# Minibinder design against a DUF493 domain-containing protein

The target was a DUF493 domain-containing protein from Bacteroidota.

Target sequence: MEPSQFRDLLNENNAWPSVYMFKFICPSDASTIAEVKGLFQGEISDLVMRDSSNGNYVSITIKTRVHDAGEVITYYEKASHIKGLMAL

Starting binder: MKYRVRLTVYDKDGTYLDTVTLDAEYDPKTGYFLAFIPVDDEDIDDFIIKAKAFPEDGEPVNPEAKVKLIIR

Predicted structure:
């Protein structure tokens, strides 16, 4: 996990602890969706999924409580190992 | 003044996927609105992303405003 302008932006625009909204886009594939959900084991306050109009992709919105910018960055770092996943 | 960037994301076929709003900073030295996205560079090439900047409480400042997305 690297110090970055991203950490600074997170700190400038959020008060911690808070509920942070993660948004992912991935292929509409049950295994990939399960991997995304697994990153957040038991910590999800809200989960919304929406299929693309042609059904090839799914948008996944996850809200979870985080205690600092480092936790957000850690979730994104872990998500980066999931193939085909775009984290926003 | 705080700014936001609205991203509209499409796949390469032009299919709408999602819209997200990110916090942004205006860089007066370059004239860019800077928004950071935690996207792997390998995955971002599979998508078309349109970005518009706007003040936190208002309409987009300019449809063609300079927006720089900074990949983590």
């Amino acid at each position: 996990m690297e110090p970055s302008q991203f950490r600074d932006l997170l700190n400038e625009n959020n008060a911690w602890p808070s509920v942070y909204m993660f948004k992912f886009i991935c292929p509409s594939d049950a295994s990939t969706i399960a991997e995304v959900k697994g990153l957040f084991q038991g910590e999800i306050s809200d989960l919304v999924m929406r299929d693309s109009s042609n059904g090839n992709y799914v948008s996944i919105t996850i809200k979870t409580r985080v205690h600092d910018a480092g936790e957000v960055i850690t979730y994104y770092e872990k998500a980066s190992h999931i193939k085909g996943l775009m984290a926003l | 003044m705080k700014y936001r960037v609205r991203l509209t994301v499409y796949d390469k076929d032009g299919t709408y996927l999602d819209t997200v709003t990110l916090d942004a900073e205006y860089d007066p030295k370059t004239g860019y609105f800077l928004a950071f996205i935690p996207v792997d560079d390998e995955d971002i090439d599979d998508f078309i992303i349109k970005a518009k900047a706007f003040p936190e409480d208002g309409e987009p400042v300019n449809p063609e405003a300079k927006v720089k997305l900074i990949i983590r």

All structures and binding effects described here were computed, not measured.

1. The first candidate carried the binder replacements Thr19→Ile, Asp43→Asn, Phe47→Tyr and Ile70→Val. Phe47 had rested against target Tyr57 and Met86, while the others made little or no contact. It scored far below the starting binder, which remained the working design. No reliable complex emerged, possibly because the added hydroxyl at position 47 suited a hydrophobic contact poorly.

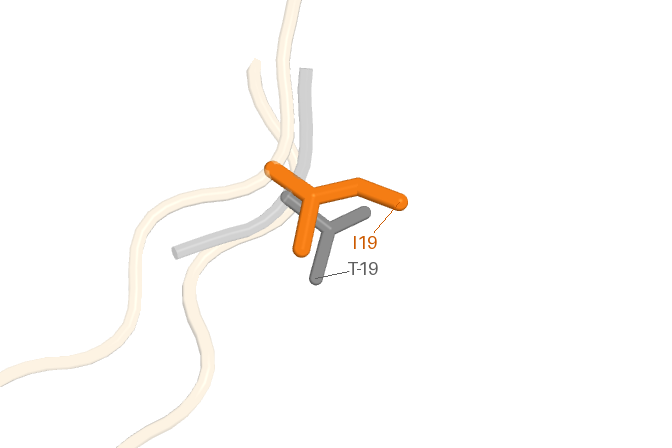
Thr19→Ile on the earlier pose, old side chain gray and new orange, with no target residue (otherwise blue) close enough to draw. These views use one predicted model apiece and draw its polar contacts as dashes; the text counts only contacts that most of the models share.

2. Leu17→Met and Phe47→Val changed two neighbors of target Tyr57, which also touched target Ile25 and Met86, respectively. Predicted binding was greatly reduced. The binder could not be placed with confidence, and valine may have been too short to replace the ring.

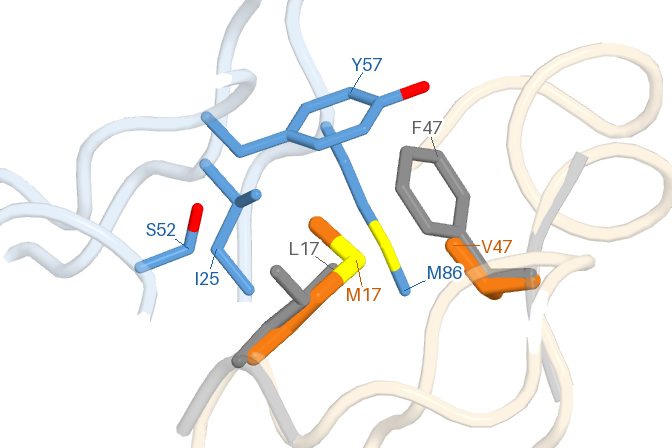
Leu17→Met and Phe47→Val on the earlier pose, with target Ile25, Tyr57 and Met86.

3. Thr15→Asp, Leu17→Pro, Thr19→Phe and Phe36→Leu came together. Thr15 had hydrogen-bonded to target Asn54, Leu17 had covered target Ile25 and Tyr57, and Phe36 had met target Leu9. The calculation disfavored the candidate. Its placement was uncertain, perhaps because proline, lacking an amide hydrogen, disturbed the binder's second strand.

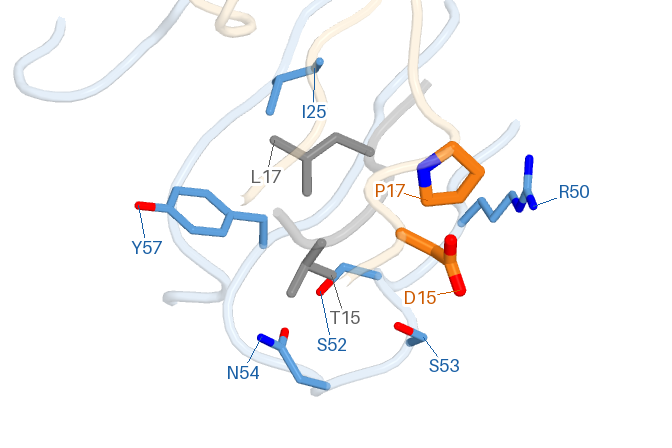
Leu17→Pro and Thr15→Asp on the earlier pose, with target Ile25, Asn54 and Tyr57.

4. Asp18→Tyr was paired with Pro38→Ile. Asp18 had formed a salt bridge with target Lys23 and a hydrogen bond with target Ser59, while Pro38 lay against target Phe6, Tyr76 and Leu88. The pair came out far behind in the prediction. No dependable binding mode was found; losing the charge opposite Lys23 was a plausible cause.

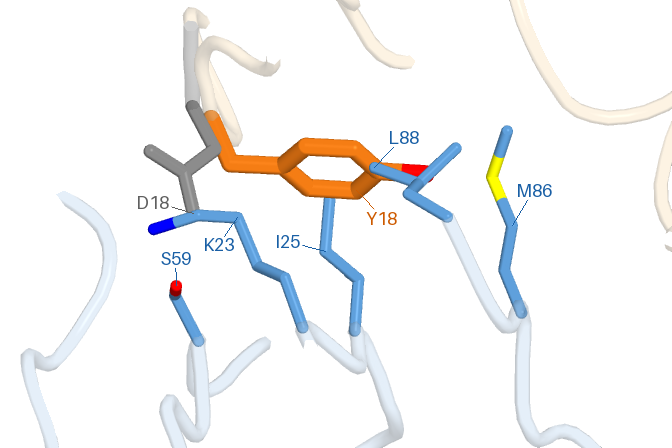
Asp18→Tyr on the earlier pose, with target Lys23, Ile25 and Ser59.

5. Leu17→Ile, Val39→Asn, Phe47→Ala and Arg72→Val altered residues that together touched target Ile25, Tyr57, Met86 and Phe6. They were predicted to impair binding severely. The complex was unresolved, conceivably because positions 39 and 47 both gave up nonpolar surface beside target Met86.

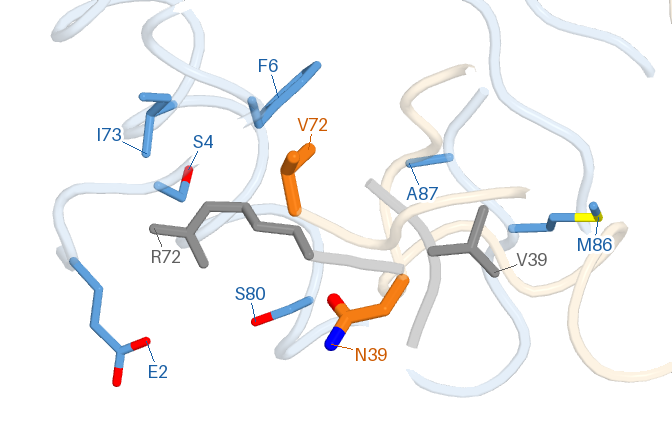
Arg72→Val and Val39→Asn on the earlier pose, with target Phe6, Met86 and Ala87.

6. Val39→Ala shortened a loop residue lying on target Met86, and Asp43→Gln lengthened a helix residue that grazed target Leu85. Predicted binding improved, and this became the working design. Ala39 kept only faint contact, but Gln43 hydrogen-bonded to the backbone of target Leu85. Its longer reach and donor amide may have helped, although neither replacement was tested alone.

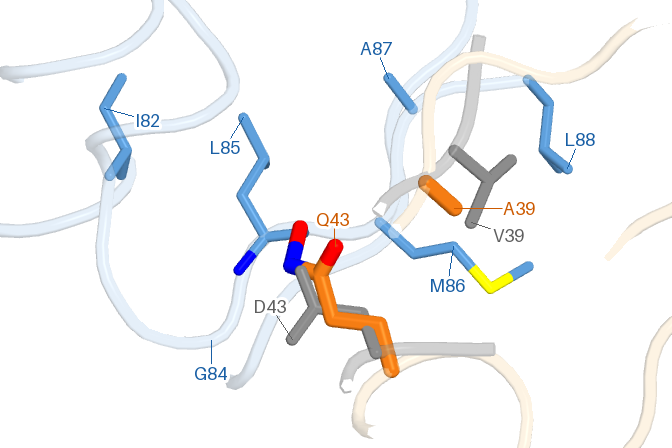
Asp43→Gln and Val39→Ala, with target Leu85, Met86 and Ala87.

7. Asp11→Leu, Leu17→His, Pro38→Ile and Gln43→Tyr were combined. The old residues had mainly contacted target Ile25 and Tyr57 (Leu17), Tyr76 and Ala87 (Pro38), and Leu85 (Gln43). The candidate scored below the working design. All four found new contacts, but His17 left target Tyr57, and Tyr43 traded the Leu85 hydrogen bond for packing against target Pro27 and Gly84. Those losses may have outweighed the gains.

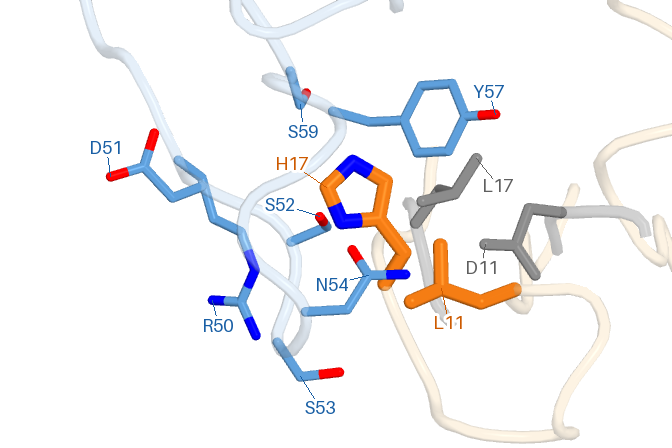
Leu17→His and Asp11→Leu, with target Arg50, Ser52, Asn54 and Tyr57.

8. Ile44→Val trimmed a helix residue that brushed target Met86, and Ile70→Gly removed a strand side chain with no steady partner. The calculation favored the pair, and both were kept. The new residues hardly touched the target, so their contacts did not explain the gain. Elsewhere, binder Phe36, Ile37 and Ala39 gained packing against target Met1, Leu88 and Met86, respectively.

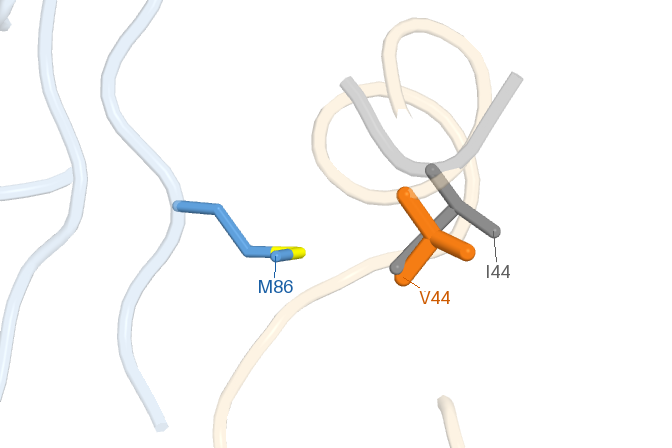
Ile44→Val, with target Met86.

9. The replacements were Ala35→Val, Pro38→Gly, Ala39→Ile and Asp41→Pro. Pro38 had touched target Phe6, Tyr76, Ala87 and Leu88, while Ala39 had met target Met86 and shared a backbone hydrogen bond with target Ala87. This candidate came out ahead in the prediction and was carried forward. Gly38 took over the Ala87 bond, Ile39 made only light contact, and positions 35 and 41 still had no steady partner. A better-fitting loop backbone was one possible explanation.

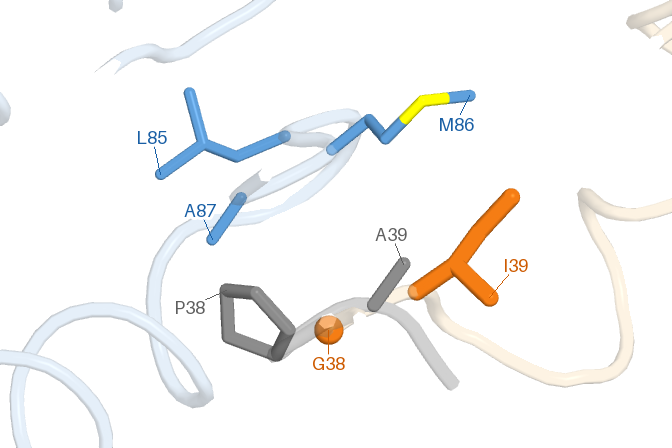
Pro38→Gly and Ala39→Ile, with the old binder laid onto the new pose beside target Leu85, Met86 and Ala87.

10. Leu7→Phe and Ala24→Asp changed residues that only skimmed target Leu88 and Leu9, respectively. The calculation strongly disfavored them. Contacts changed too little to explain this; the added bulk or charge might have strained the binder's own fold.

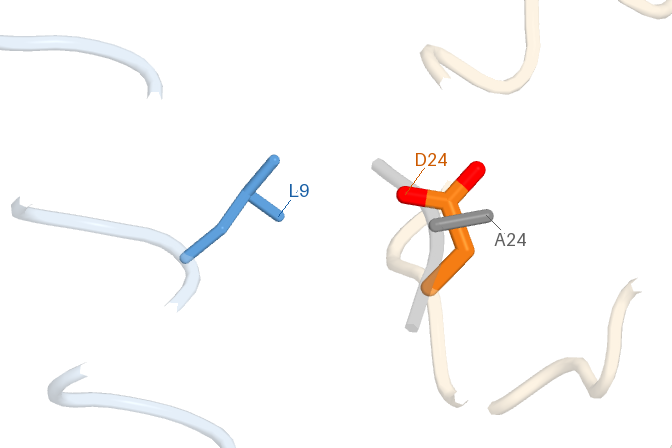
Ala24→Asp, with target Leu9.

11. Val20→Lys came with Leu34→Ser, Phe36→Asn and Asp46→Asn. Val20 had sat against target Lys23 and Leu88, and Phe36 against target Met1, Gln5, Phe6 and Leu9; the other two were peripheral. The set was predicted to improve binding and became the working design. Lys20 lay along target Met21, Lys23 and Leu88, hydrogen-bonding to target Tyr76 and the backbones of Met21 and Leu88. Asn36 bonded to the backbone of target Met1. Lysine probably suited its site because its long stem preserved packing while its amine reached oxygen acceptors, though its contribution was not isolated.

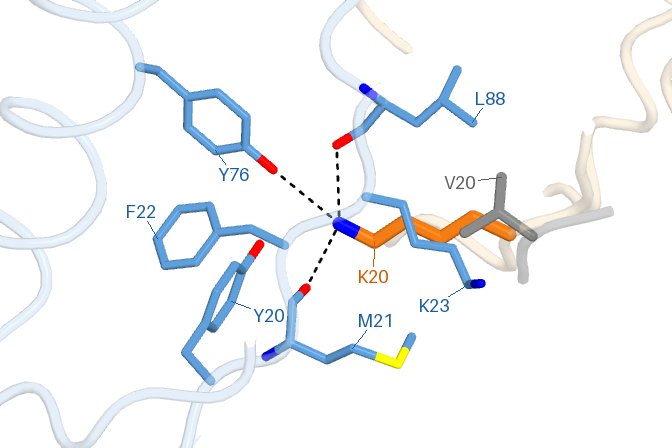
Val20→Lys, with target Met21, Lys23, Tyr76 and Leu88.

12. Thr15→Glu and Asp23→Pro replaced the hydrogen-bond partners of target Asn54 and Asn13, respectively. Predicted binding was essentially unchanged, and neither was kept. Glu15 bonded to target Ser53 and Asn54, while Pro23 touched target Leu9 and Asn13 without a hydrogen bond. The effects may have been small or offsetting.

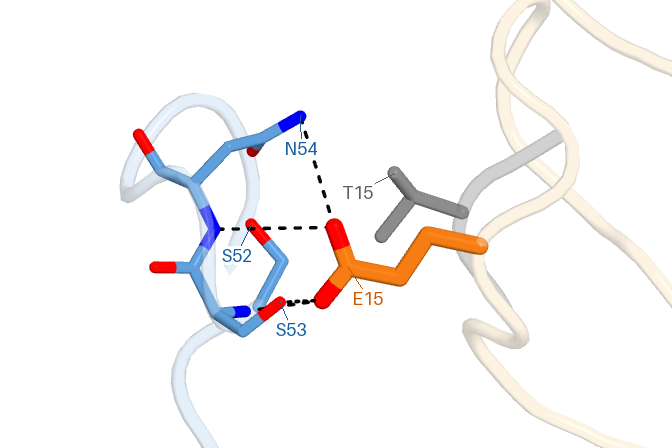
Thr15→Glu, with target Ser52, Ser53 and Asn54.

13. This candidate carried Thr15→Asp, Lys20→Ala, Val35→Ala and Ile39→Ser. Thr15 had bonded to target Asn54, and Lys20 to target Met21, Tyr76 and Leu88; the others made marginal contact. Predicted binding was reduced. Asp15 bonded to target Ser53 and Asn54, but Ala20 retained only packing against target Leu88, making the lost lysine bonds a likely contributor.

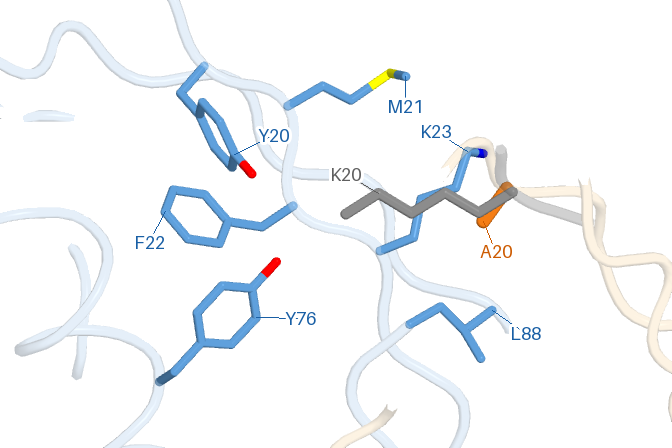
Lys20→Ala, with target Met21, Lys23, Tyr76 and Leu88.

14. Asp11→Thr, Glu25→Tyr, Asn36→Val and Asn46→Leu were tried together. Asp11 had bonded to target Asn54 and touched target Tyr57, and Asn36 had bonded to target Met1. The candidate scored about level with the working design, which stayed. Thr11 still met target Tyr57, Val36 lay against target Met1 and Phe6, and the other two remained peripheral. Both lost hydrogen bonds therefore seemed dispensable.

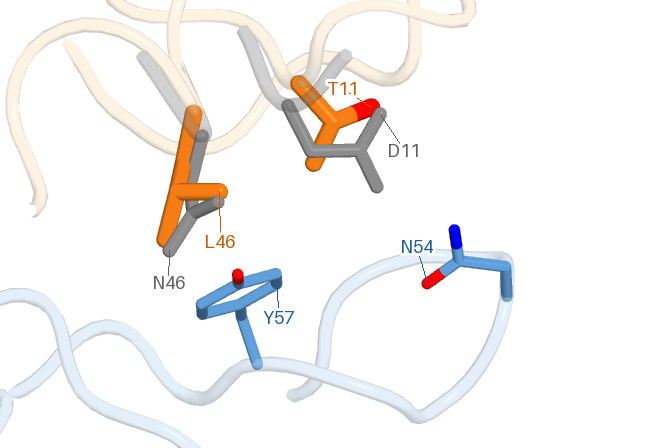
Asp11→Thr and Asn46→Leu, with target Asn54 and Tyr57.

15. Phe47→Val and Arg72→Ala shortened two side chains, the first touching target Tyr57 and Met86 and the second target Tyr76. The pair scored far below the working design. It gave no trustworthy complex, like every earlier candidate that replaced Phe47. This suggested that the ring was an anchor, although it was never changed alone.

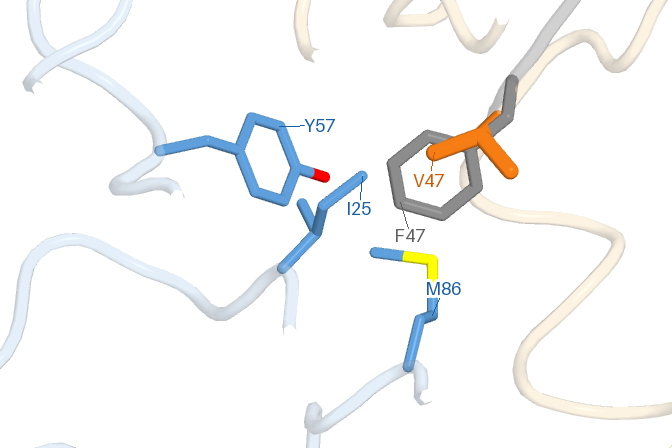
Phe47→Val on the earlier pose, with target Ile25, Tyr57 and Met86.

16. Asp18→Glu was joined by Thr19→Tyr, Val35→Phe and Arg72→Lys. Asp18 had engaged target Lys23, Ile25 and Ser59, and Arg72 target Tyr76; the others made only glancing contact. Predicted binding was sharply reduced. Glu18 kept its partners and added a salt bridge to target Arg50, Tyr19 made a backbone hydrogen bond to target Lys23, and Lys72 lost steady contact. That loss and a few elsewhere may have mattered, but the contacts did not explain so large a drop.

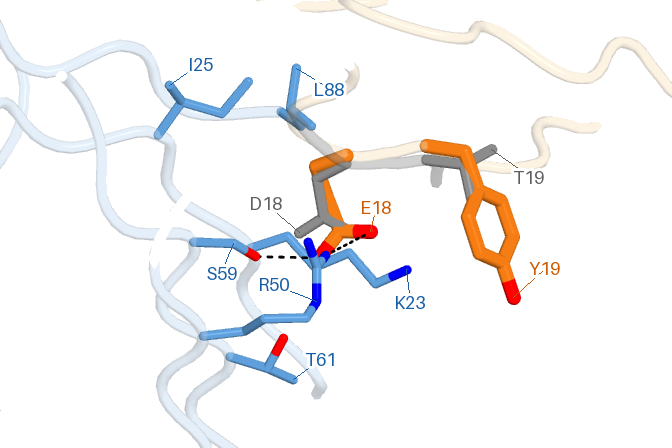
Asp18→Glu and Thr19→Tyr, with target Lys23, Ile25, Arg50 and Ser59.

17. Lys2→Ser, Leu17→Ile, Asp23→Tyr and Asn36→Leu formed this candidate. Lys2 and Asp23 had contacted target Asn13, Leu17 target Ile25, Tyr57 and Arg50, and Asn36 target Met1. The calculation showed no clear preference, so the working design stood. Ser2 bonded to target Asn13, and Ile17 retained the Ile25 and Tyr57 packing. Tyr23 spread over target Leu9, Leu10 and Asn13 and bonded to target Asn14, while Leu36 touched target Met1 and Phe6. New packing may have balanced the hydrogen bonds given up.

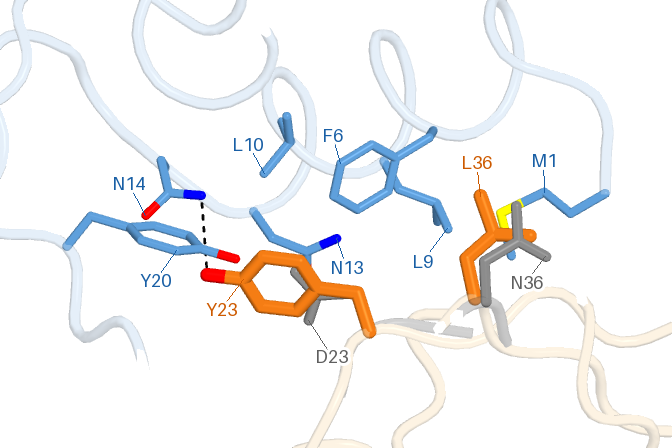
Asp23→Tyr and Asn36→Leu, with target Met1, Phe6, Leu9, Asn13 and Asn14.

18. Thr15→Glu changed the partner of target Asn54, and Asp40→Met a loop residue with no steady contact. The pair came out about even in the prediction and was not adopted. Glu15 again bonded to target Ser53 and Asn54, while Met40 only grazed target Ser80. Extra bonds to this polar loop may have gained little over bonds to water.

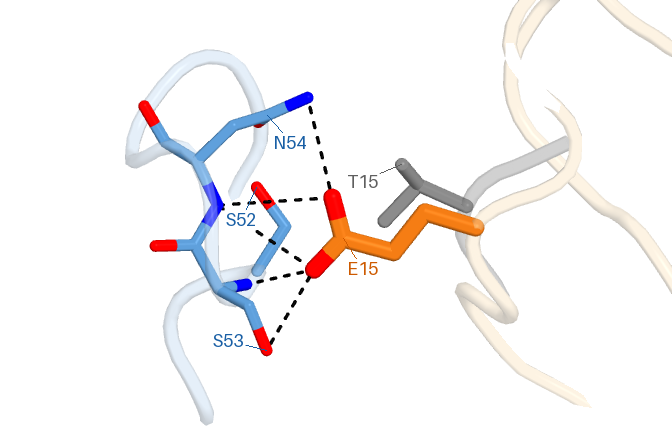
Thr15→Glu, with target Ser52, Ser53 and Asn54.

The best design overall was candidate 11, which built on candidates 6, 8 and 9. It scored far above the starting binder, and its interface was predicted with confidence.

Final binder: MKYRVRLTVYDKDGTYLDTKTLDAEYDPKTGYFSVNIGIDPEQVDNFIIKAKAFPEDGEPVNPEAKVKLGIR

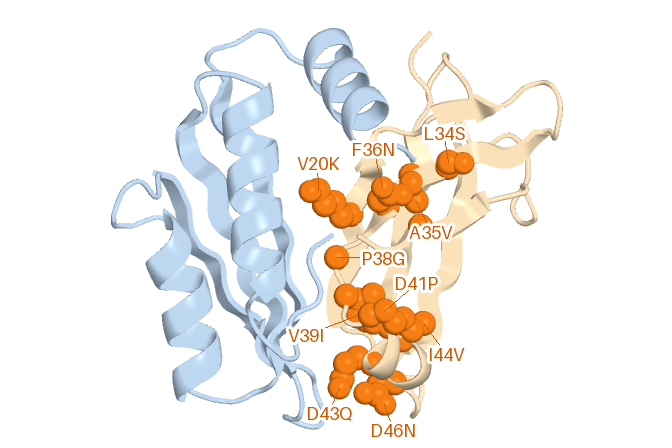
The final complex, with the target pale blue, the binder pale orange and side chains that differ from the start as orange spheres.

The predictions favored a hydrophobic center, with binder Val9, Leu17 and Phe47 covering target Ile25, Tyr57 and Met86. Beside it they favored aspartate at binder position 18, facing target Lys23 and Ser59, and a long hydrogen-bond donor, lysine, at position 20, reaching target Met21, Tyr76 and Leu88. Binder Gly38 added a backbone bond to target Ala87. Binder positions 11, 15, 23 and 36 tolerated other side chains, and position 17 accepted isoleucine.

Disfavored candidates included those that replaced binder Phe47, Asp18 or Arg72, cut Lys20 to alanine, put methionine, proline or histidine at position 17, or combined bulk at position 7 with charge at 24. Because replacements always came in groups, each of these preferences remained an inference.